Fitting a nanobody to an ArsR-type protein from Tepidibacillus

A surface that mixes oily and charged side chains across helices and loops poses a chemical problem: a binder must cover the hydrocarbon without stranding polar groups away from water. Here that surface belongs to an HTH arsR-type domain-containing protein from Tepidibacillus, and the binder is a nanobody. All structures and verdicts below come from computed interfaces, not from measured affinities.

Target sequence: MNEIEKQAEILKILGDKTRLTIFSLLKVRELCVCELTDLLDVSQPAISQHLRKLKLLNLVKERKVGQWVHYSIRKPNEDELLLKSIIDHLPDMTSMIMILDQGKSCNFSEAKK

Starting nanobody: QVQLQESGGGLVQPGGSLRLSCTASESISNLMAMGWYRQISGKERELVARIFLLFNKIDYSDSVKGRFTITRDNTKNTVYLQMNSLKRGDTAVYYCNAIKSTTRPSENIWGQGTQVTVSS

In silico complex, binder last:
Amino acid sequence: MNEIEKQAEILKILGDKTRLTIFSLLKVRELCVCELTDLLDVSQPAISQHLRKLKLLNLVKERKVGQWVHYSIRKPNEDELLLKSIIDHLPDMTSMIMILDQGKSCNFSEAKK
Amino acid sequence: QVQLQESGGGLVQPGGSLRLSCTASESISNLMAMGWYRQISGKERELVARIFLLFNKIDYSDSVKGRFTITRDNTKNTVYLQMNSLKRGDTAVYYCNAIKSTTRPSENIWGQGTQVTVSS
């Protein structure tokens, strides 16, 4: 696949408002589906579908902890300049995540039970 | 620089109602979130209600759910907090909050606060 096709796919997949917002949240820290559902008020199946599309392009990685799957941004390689530039220019979602006043969701706290 | 102007506080009897207003100095479509926090005397500032403007997602604290309603009017750059069935425990200073998120570190912007007192 040539460079135009690669860049077109990245832009196409990240060109969705919900999916770009998910990607921007994952830049702040690792999150699970239930945390993303809480932040965005988007159905869990819809969140999972967005994450699947990101994973198919290797934009995110999974980490399993018990029954829970945690997602994070995959670190771009040195030659992935477009992806690095997109990540560097994402809006800062830190304040949005820190307003999660339950603070502690279905991830590590609930994974213990 | 975004500035927030609050109004609508005051004294009310238990069971009464108040409506708080918060007007932003710029279009609220440029903001990520707006909402209300409160500080009960001797306690930390706590979330009351928040709207994520991008997705119109609304969060309420458990203590106010069903009694308080947050709404917005984009044409007036204003967010409202309708407070019904007020209890003595709702007595606090209420602060409007906005989050402006850009490619820089996000800005957390606060109003001056308005006193709400629920007293019999």

Numbering runs sequentially along each chain, not by an antibody scheme. Each mutant is made from and compared with the running best, initially the starting nanobody.

What does R104I do in the binder's third binding loop, CDR3?

Prediction: The calculation disfavors it. A positive side chain becomes a branched hydrocarbon, but neither version is placed reliably on the target, so contacts cannot explain the result.

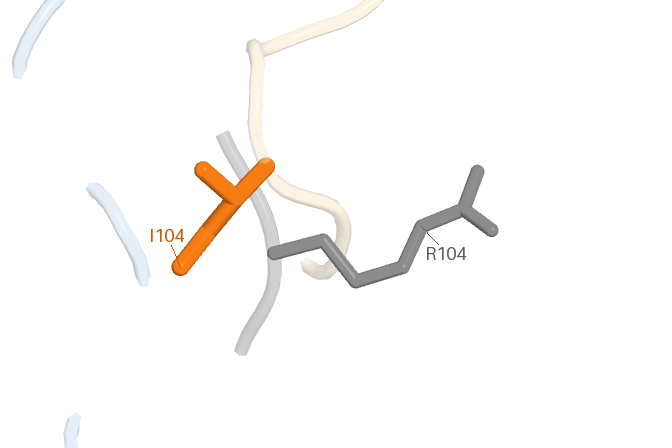
R104I, old side chain gray and new orange, with no target residue (blue in other close-ups) near enough to draw. Each close-up shows one of several predicted models, with close polar atoms joined by dashes; the text counts only contacts that most of the models share.

What about F52I, in CDR2?

Prediction: The modelled interface improves, and this mutant becomes the running best. The nanobody now takes a definite position, with its Ile52 against Leu39 on a target helix. Without a reliable earlier structure, the reason for isoleucine's advantage is unclear.

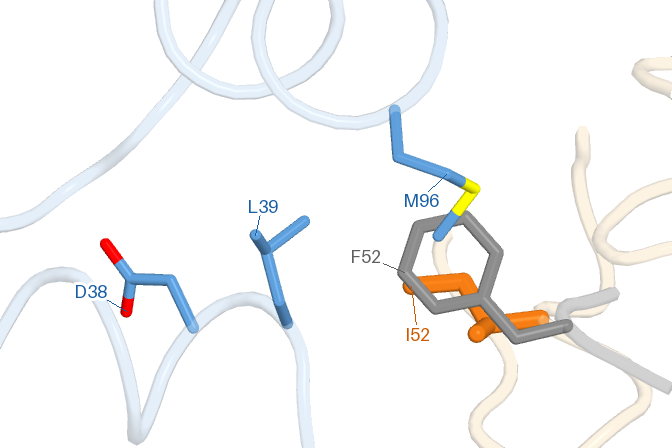
F52I beside target Asp38, Leu39 and Met96.

How does N108V fare in CDR3?

Prediction: It is predicted to be harmful. Binder Asn108 only grazes target Ser95, yet with valine the complex becomes uncertain. So faint a contact does not account for the loss.

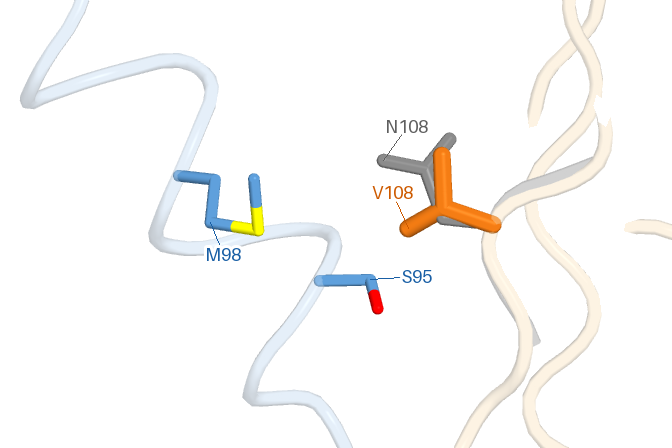
N108V with target Ser95 and Met98.

What if I52L in CDR2 joins I99V, S101Y and R104N in CDR3?

Prediction: The modelled interface deteriorates. Binder Leu52 adds a contact with target Ile99, but the shorter Val99 loses most of its packing on that helix. Tyr101 rests on target Met93 in place of serine's hydrogen bonds to Asp92, and Asn104 drops arginine's bonds to the backbone of target Asp88, His89 and Leu90. These losses probably outweigh the new packing.

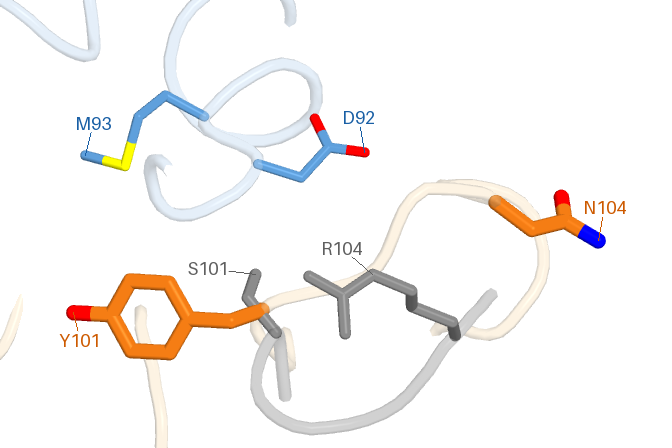
R104N and S101Y near target Asp92 and Met93, with the old binder laid onto the new pose.

What comes of I52V, S101E, P105L and S106L together?

Prediction: The calculation strongly disfavors them and finds no reliable placement. Binder Ser101 and Ser106 both hydrogen-bond to target Asp92 in the running best. Glutamate may be repelled by that acid, and leucine has no hydroxyl to offer, though no single swap can be blamed.

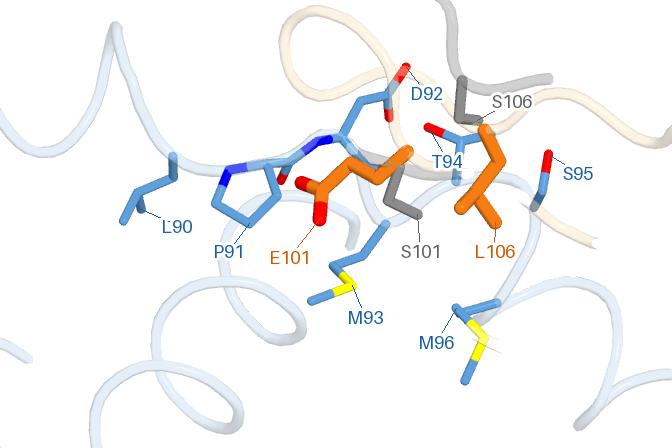
S106L and S101E laid onto the earlier pose, along target Leu90 to Met96.

How does the binder take R50H, I52L, I99V and S101R?

Prediction: Predicted affinity decreases sharply, and no clear binding mode remains. The swaps shorten binder Arg50 and Ile99, both of which lean on target Ile99, and put a long cation where serine bonds to the target backbone. Lost packing and crowding may both contribute.

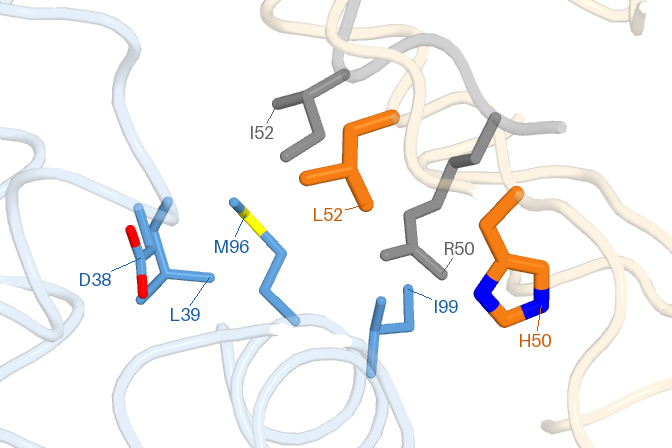
I52L and R50H with target Asp38, Leu39, Met96 and Ile99.

What follows from R50Q, F55G, I99Y and R104K?

Prediction: The set is predicted to be very harmful, leaving the nanobody without a settled position. Glycine removes the CDR2 ring that covers target Thr18, Thr21 and Leu40. The other swaps also alter contacting residues, so the causes cannot be separated.

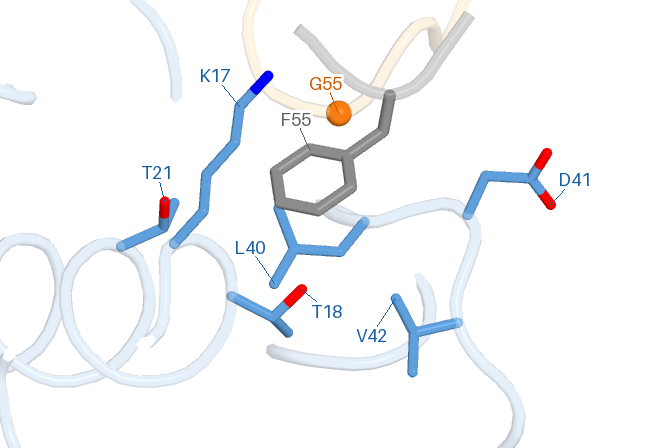
F55G among target Lys17, Thr18, Thr21 and Leu40.

What happens with T103P and P105E in CDR3?

Prediction: The modelled interface improves greatly, and both swaps are carried forward. Binder Thr103 only brushes target Asp92, whereas Pro103 sits against His89; Glu105, like the proline it replaces, hardly meets the target. The backbone pairing with target Asp92 shifts from binder Ser101 to Thr102, Ser106 gains a bond to that same backbone, and Arg104 no longer lies near the like charge of target Lys27. Moving the rigid proline may reshape the loop, but neither swap is tested alone.

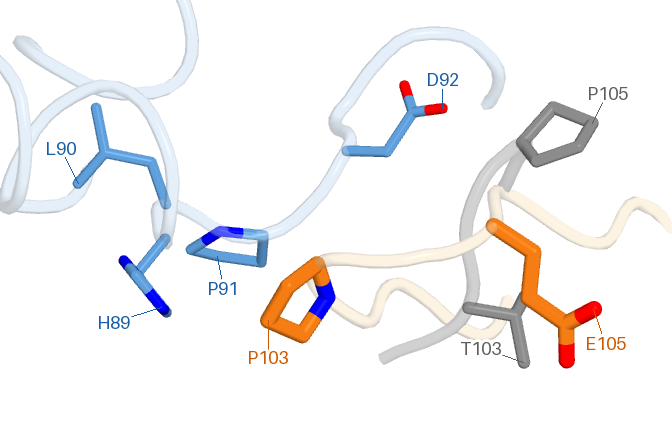
T103P and P105E by target His89 to Asp92, with the old binder laid onto the new pose.

Where do L54Q, D59K, S101N and S106H lead?

Prediction: They are heavily disfavored by the calculation, which yields no dependable complex. Binder Leu54, which lies against target Lys17, turns polar, and the peripheral Asp59 reverses charge. Both serines that bond to the backbone of target Asp92 grow larger, plausibly too large to fit.

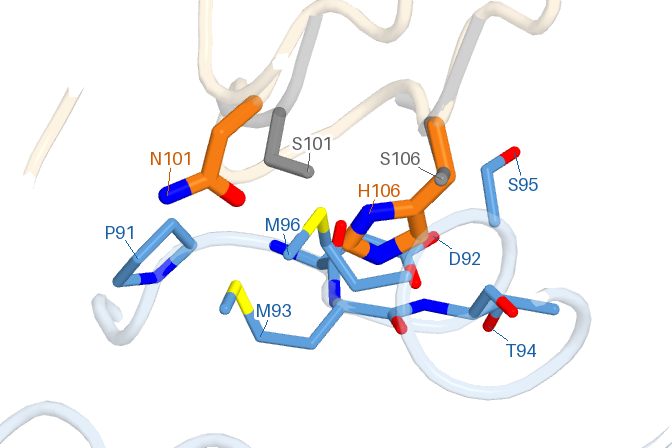
S106H and S101N laid onto the earlier pose, along target Pro91 to Met96.

What does I52F, restoring the original residue, do now?

Prediction: It is predicted to be harmless, with no clear gain, so the running best keeps Ile52. The ring holds on to target Leu39 and adds Met96. The earlier preference for isoleucine apparently depends on the rest of the binder.

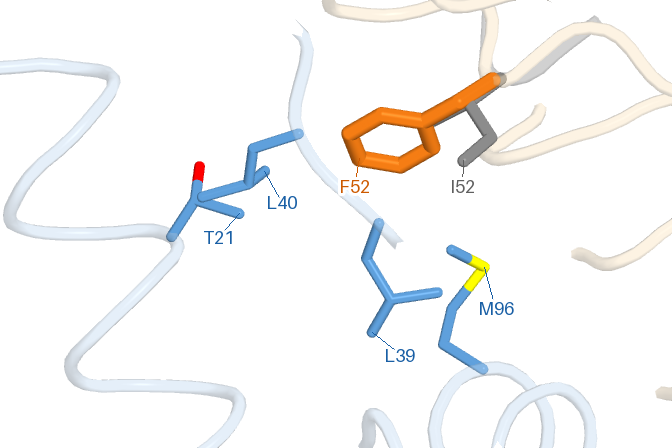
I52F with target Thr21, Leu39, Leu40 and Met96.

How do A33V, I52M, E105S and N108V fare?

Prediction: Predicted affinity is essentially unchanged, and the swaps are not kept. Val33 in CDR1 meets target Met96 and Met52 reaches target Ile99, but binder Lys57 leaves target Leu39 and binder Ile99 leaves Met96. The changes may cancel, while binder positions 105 and 108 stay marginal.

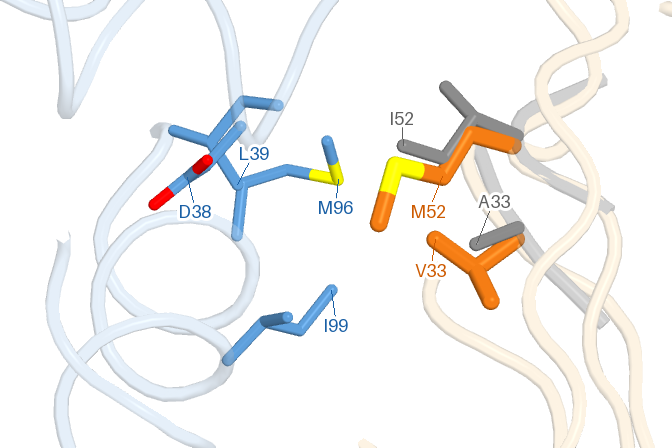
I52M and A33V facing target Leu39, Met96 and Ile99.

What is the effect of I99V with S101T?

Prediction: The modelled interface deteriorates severely. Binder Val99 still touches target Ser95 and Met96 but falls short of target Ile99. Thr101 lies against target Asp92 and Met93 without serine's hydrogen bond, perhaps because its extra methyl misdirects the hydroxyl. Either loss could dominate.

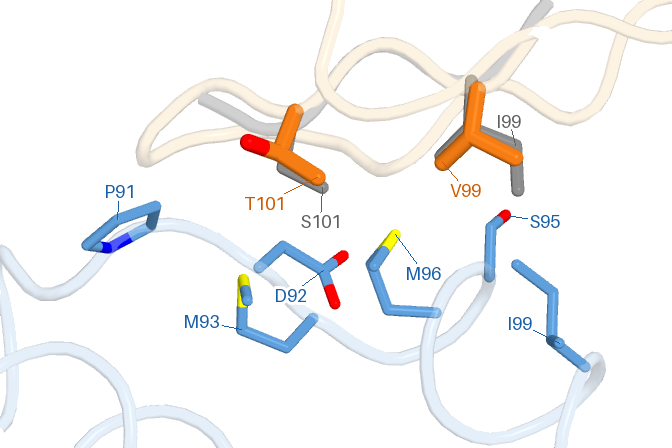
S101T and I99V with target Asp92, Met93, Met96 and Ile99.

What does F55R do in CDR2?

Prediction: Predicted affinity decreases. Arginine hydrogen-bonds to the backbone of target Leu40 and contacts Leu40 and Val42, but gives up Thr18 and Thr21. A broad nonpolar ring seems better suited to those methyl-bearing threonines.

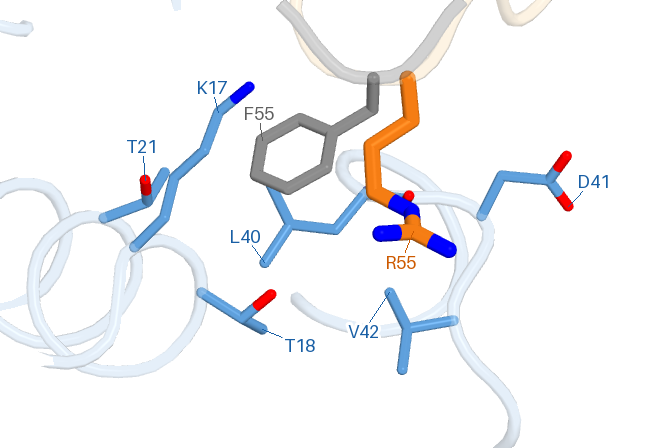
F55R among target Thr18, Thr21, Leu40 and Val42.

And T102G in CDR3?

Prediction: The calculation disfavors it. The backbone bond to target Asp92 survives, but neighboring binder Pro103 comes off target His89. Glycine's flexibility may loosen the loop.

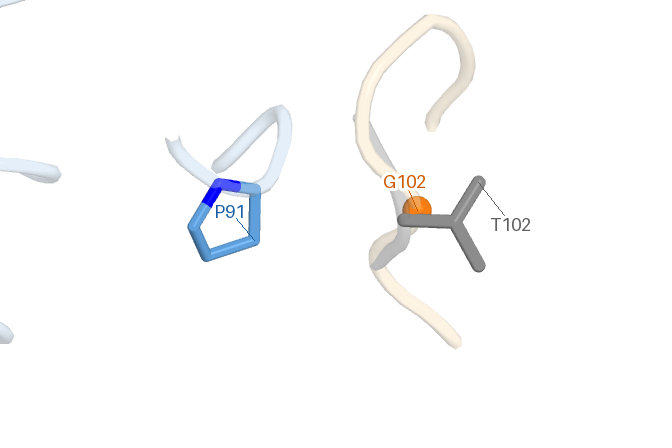
T102G beside target Pro91.

How does S106H behave alone?

Prediction: It is predicted to be very harmful, and the binder loses its defined placement. Binder Ser106 bonds to the backbone of target Asp92 and Ser95 and to the Ser95 side chain. A histidine ring probably cannot fit where that small hydroxyl does.

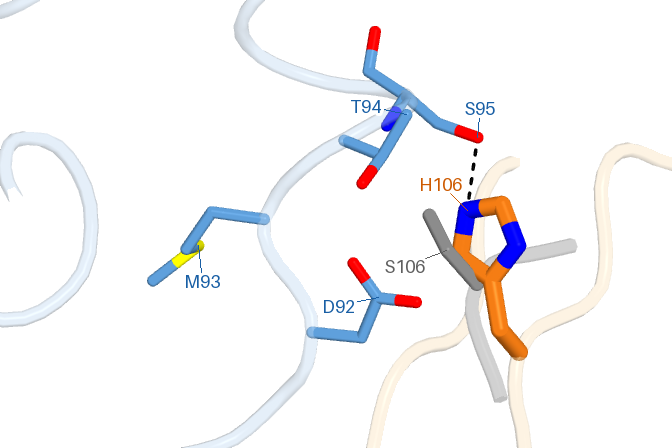
S106H against target Asp92, Met93, Thr94 and Ser95.

What does F55L change?

Prediction: The modelled interface deteriorates. Leucine retains target Leu40 but loses Thr18 and Thr21. New contacts from binder Leu54 to target Thr21 and binder Met32 to target Pro91 do not compensate, suggesting that position 55 needs the ring's breadth as well as its oiliness.

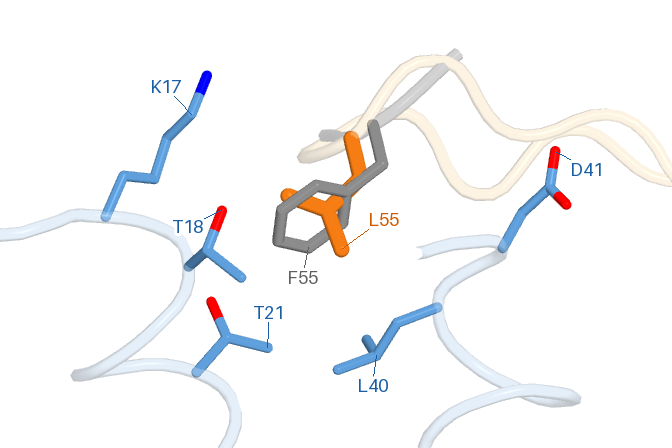
F55L among target Lys17, Thr18, Thr21 and Leu40.

What results from A33V, I52F, N56G and E107T?

Prediction: Predicted affinity increases, and all four enter the running best. Binder Val33 meets target Met96, while Phe52 spans target Leu39, Met96 and Ile99. Gly56 and Thr107 only skim the surface. Binder Phe55 adds target Lys17 and Ser106 adds bonds to target Thr94 and Ser95, although binder Lys57 leaves Leu39. Since I52F alone is neutral and A33V appears in a neutral mutant, the gain may depend on the combination.

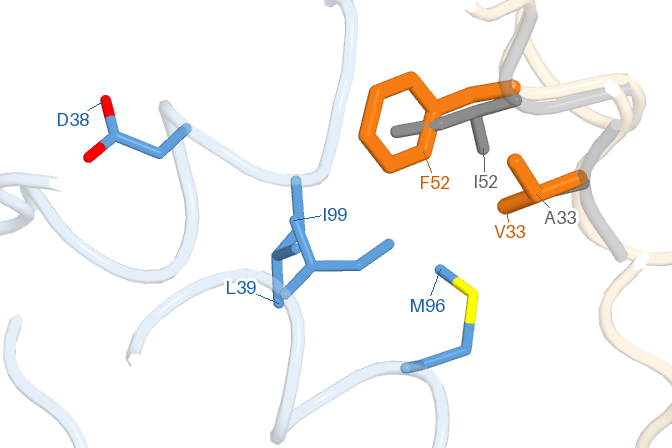
I52F and A33V facing target Leu39, Met96 and Ile99.

What about S106N with N108L?

Prediction: The pair is disfavored by the calculation. Binder Asn106 still bonds to target Ser95 but no longer to the backbone of Asp92 or Thr94, and framework Tyr37 loses its bond to target Gln102. Leu108 remains marginal, making the serine swap the likelier cause.

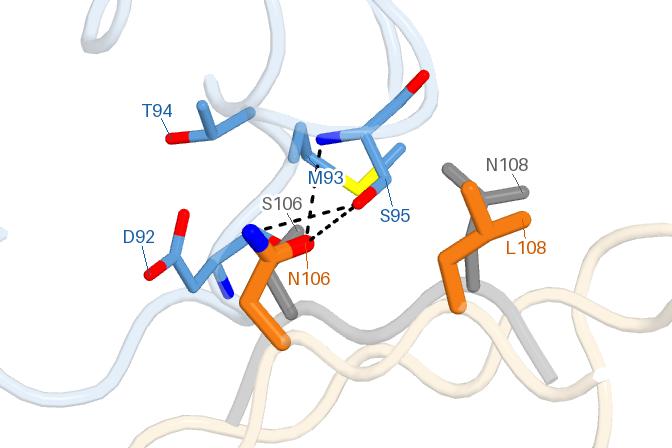
S106N and N108L near target Asp92, Thr94 and Ser95.

The best design overall carries A33V, N56G, T103P, P105E and E107T, with position 52 back at phenylalanine. The calculation favors it strongly over the start and models its interface with confidence.

Final nanobody: QVQLQESGGGLVQPGGSLRLSCTASESISNLMVMGWYRQISGKERELVARIFLLFGKIDYSDSVKGRFTITRDNTKNTVYLQMNSLKRGDTAVYYCNAIKSTPRESTNIWGQGTQVTVSS

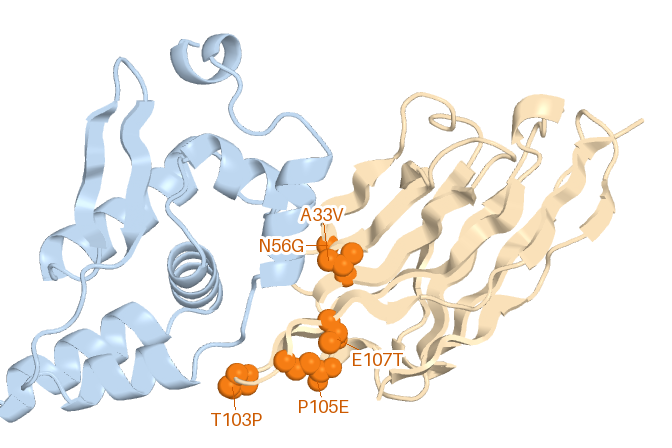
The final complex, target pale blue and binder pale orange, with side chains that differ from the start as orange spheres.

What does this target want from a binder? The predictions favor a CDR3 that hydrogen-bonds to the target backbone around Asp92, using small hydroxyls at Ser101 and Ser106 and the backbone of Thr102, while Pro103, introduced with Glu105, rests on target His89 and Leu90. They also favor nonpolar cover for target Leu39, Met96 and Ile99, supplied by binder Met32, Val33, Phe52 and Ile99, with either isoleucine or phenylalanine tolerated at 52. Binder position 55 does best with an aromatic ring across target Thr18, Thr21 and Leu40. Polar contacts complete the model, from binder Tyr37 and Arg50 to target Gln102 and from binder Lys57 to target Asp38.

The predictions argue against enlarging binder Ser106, removing the ring of Phe55 or putting glycine at 102. Every mutant that replaces binder Ser101 or Ile99 is also disfavored, although those swaps never occur alone.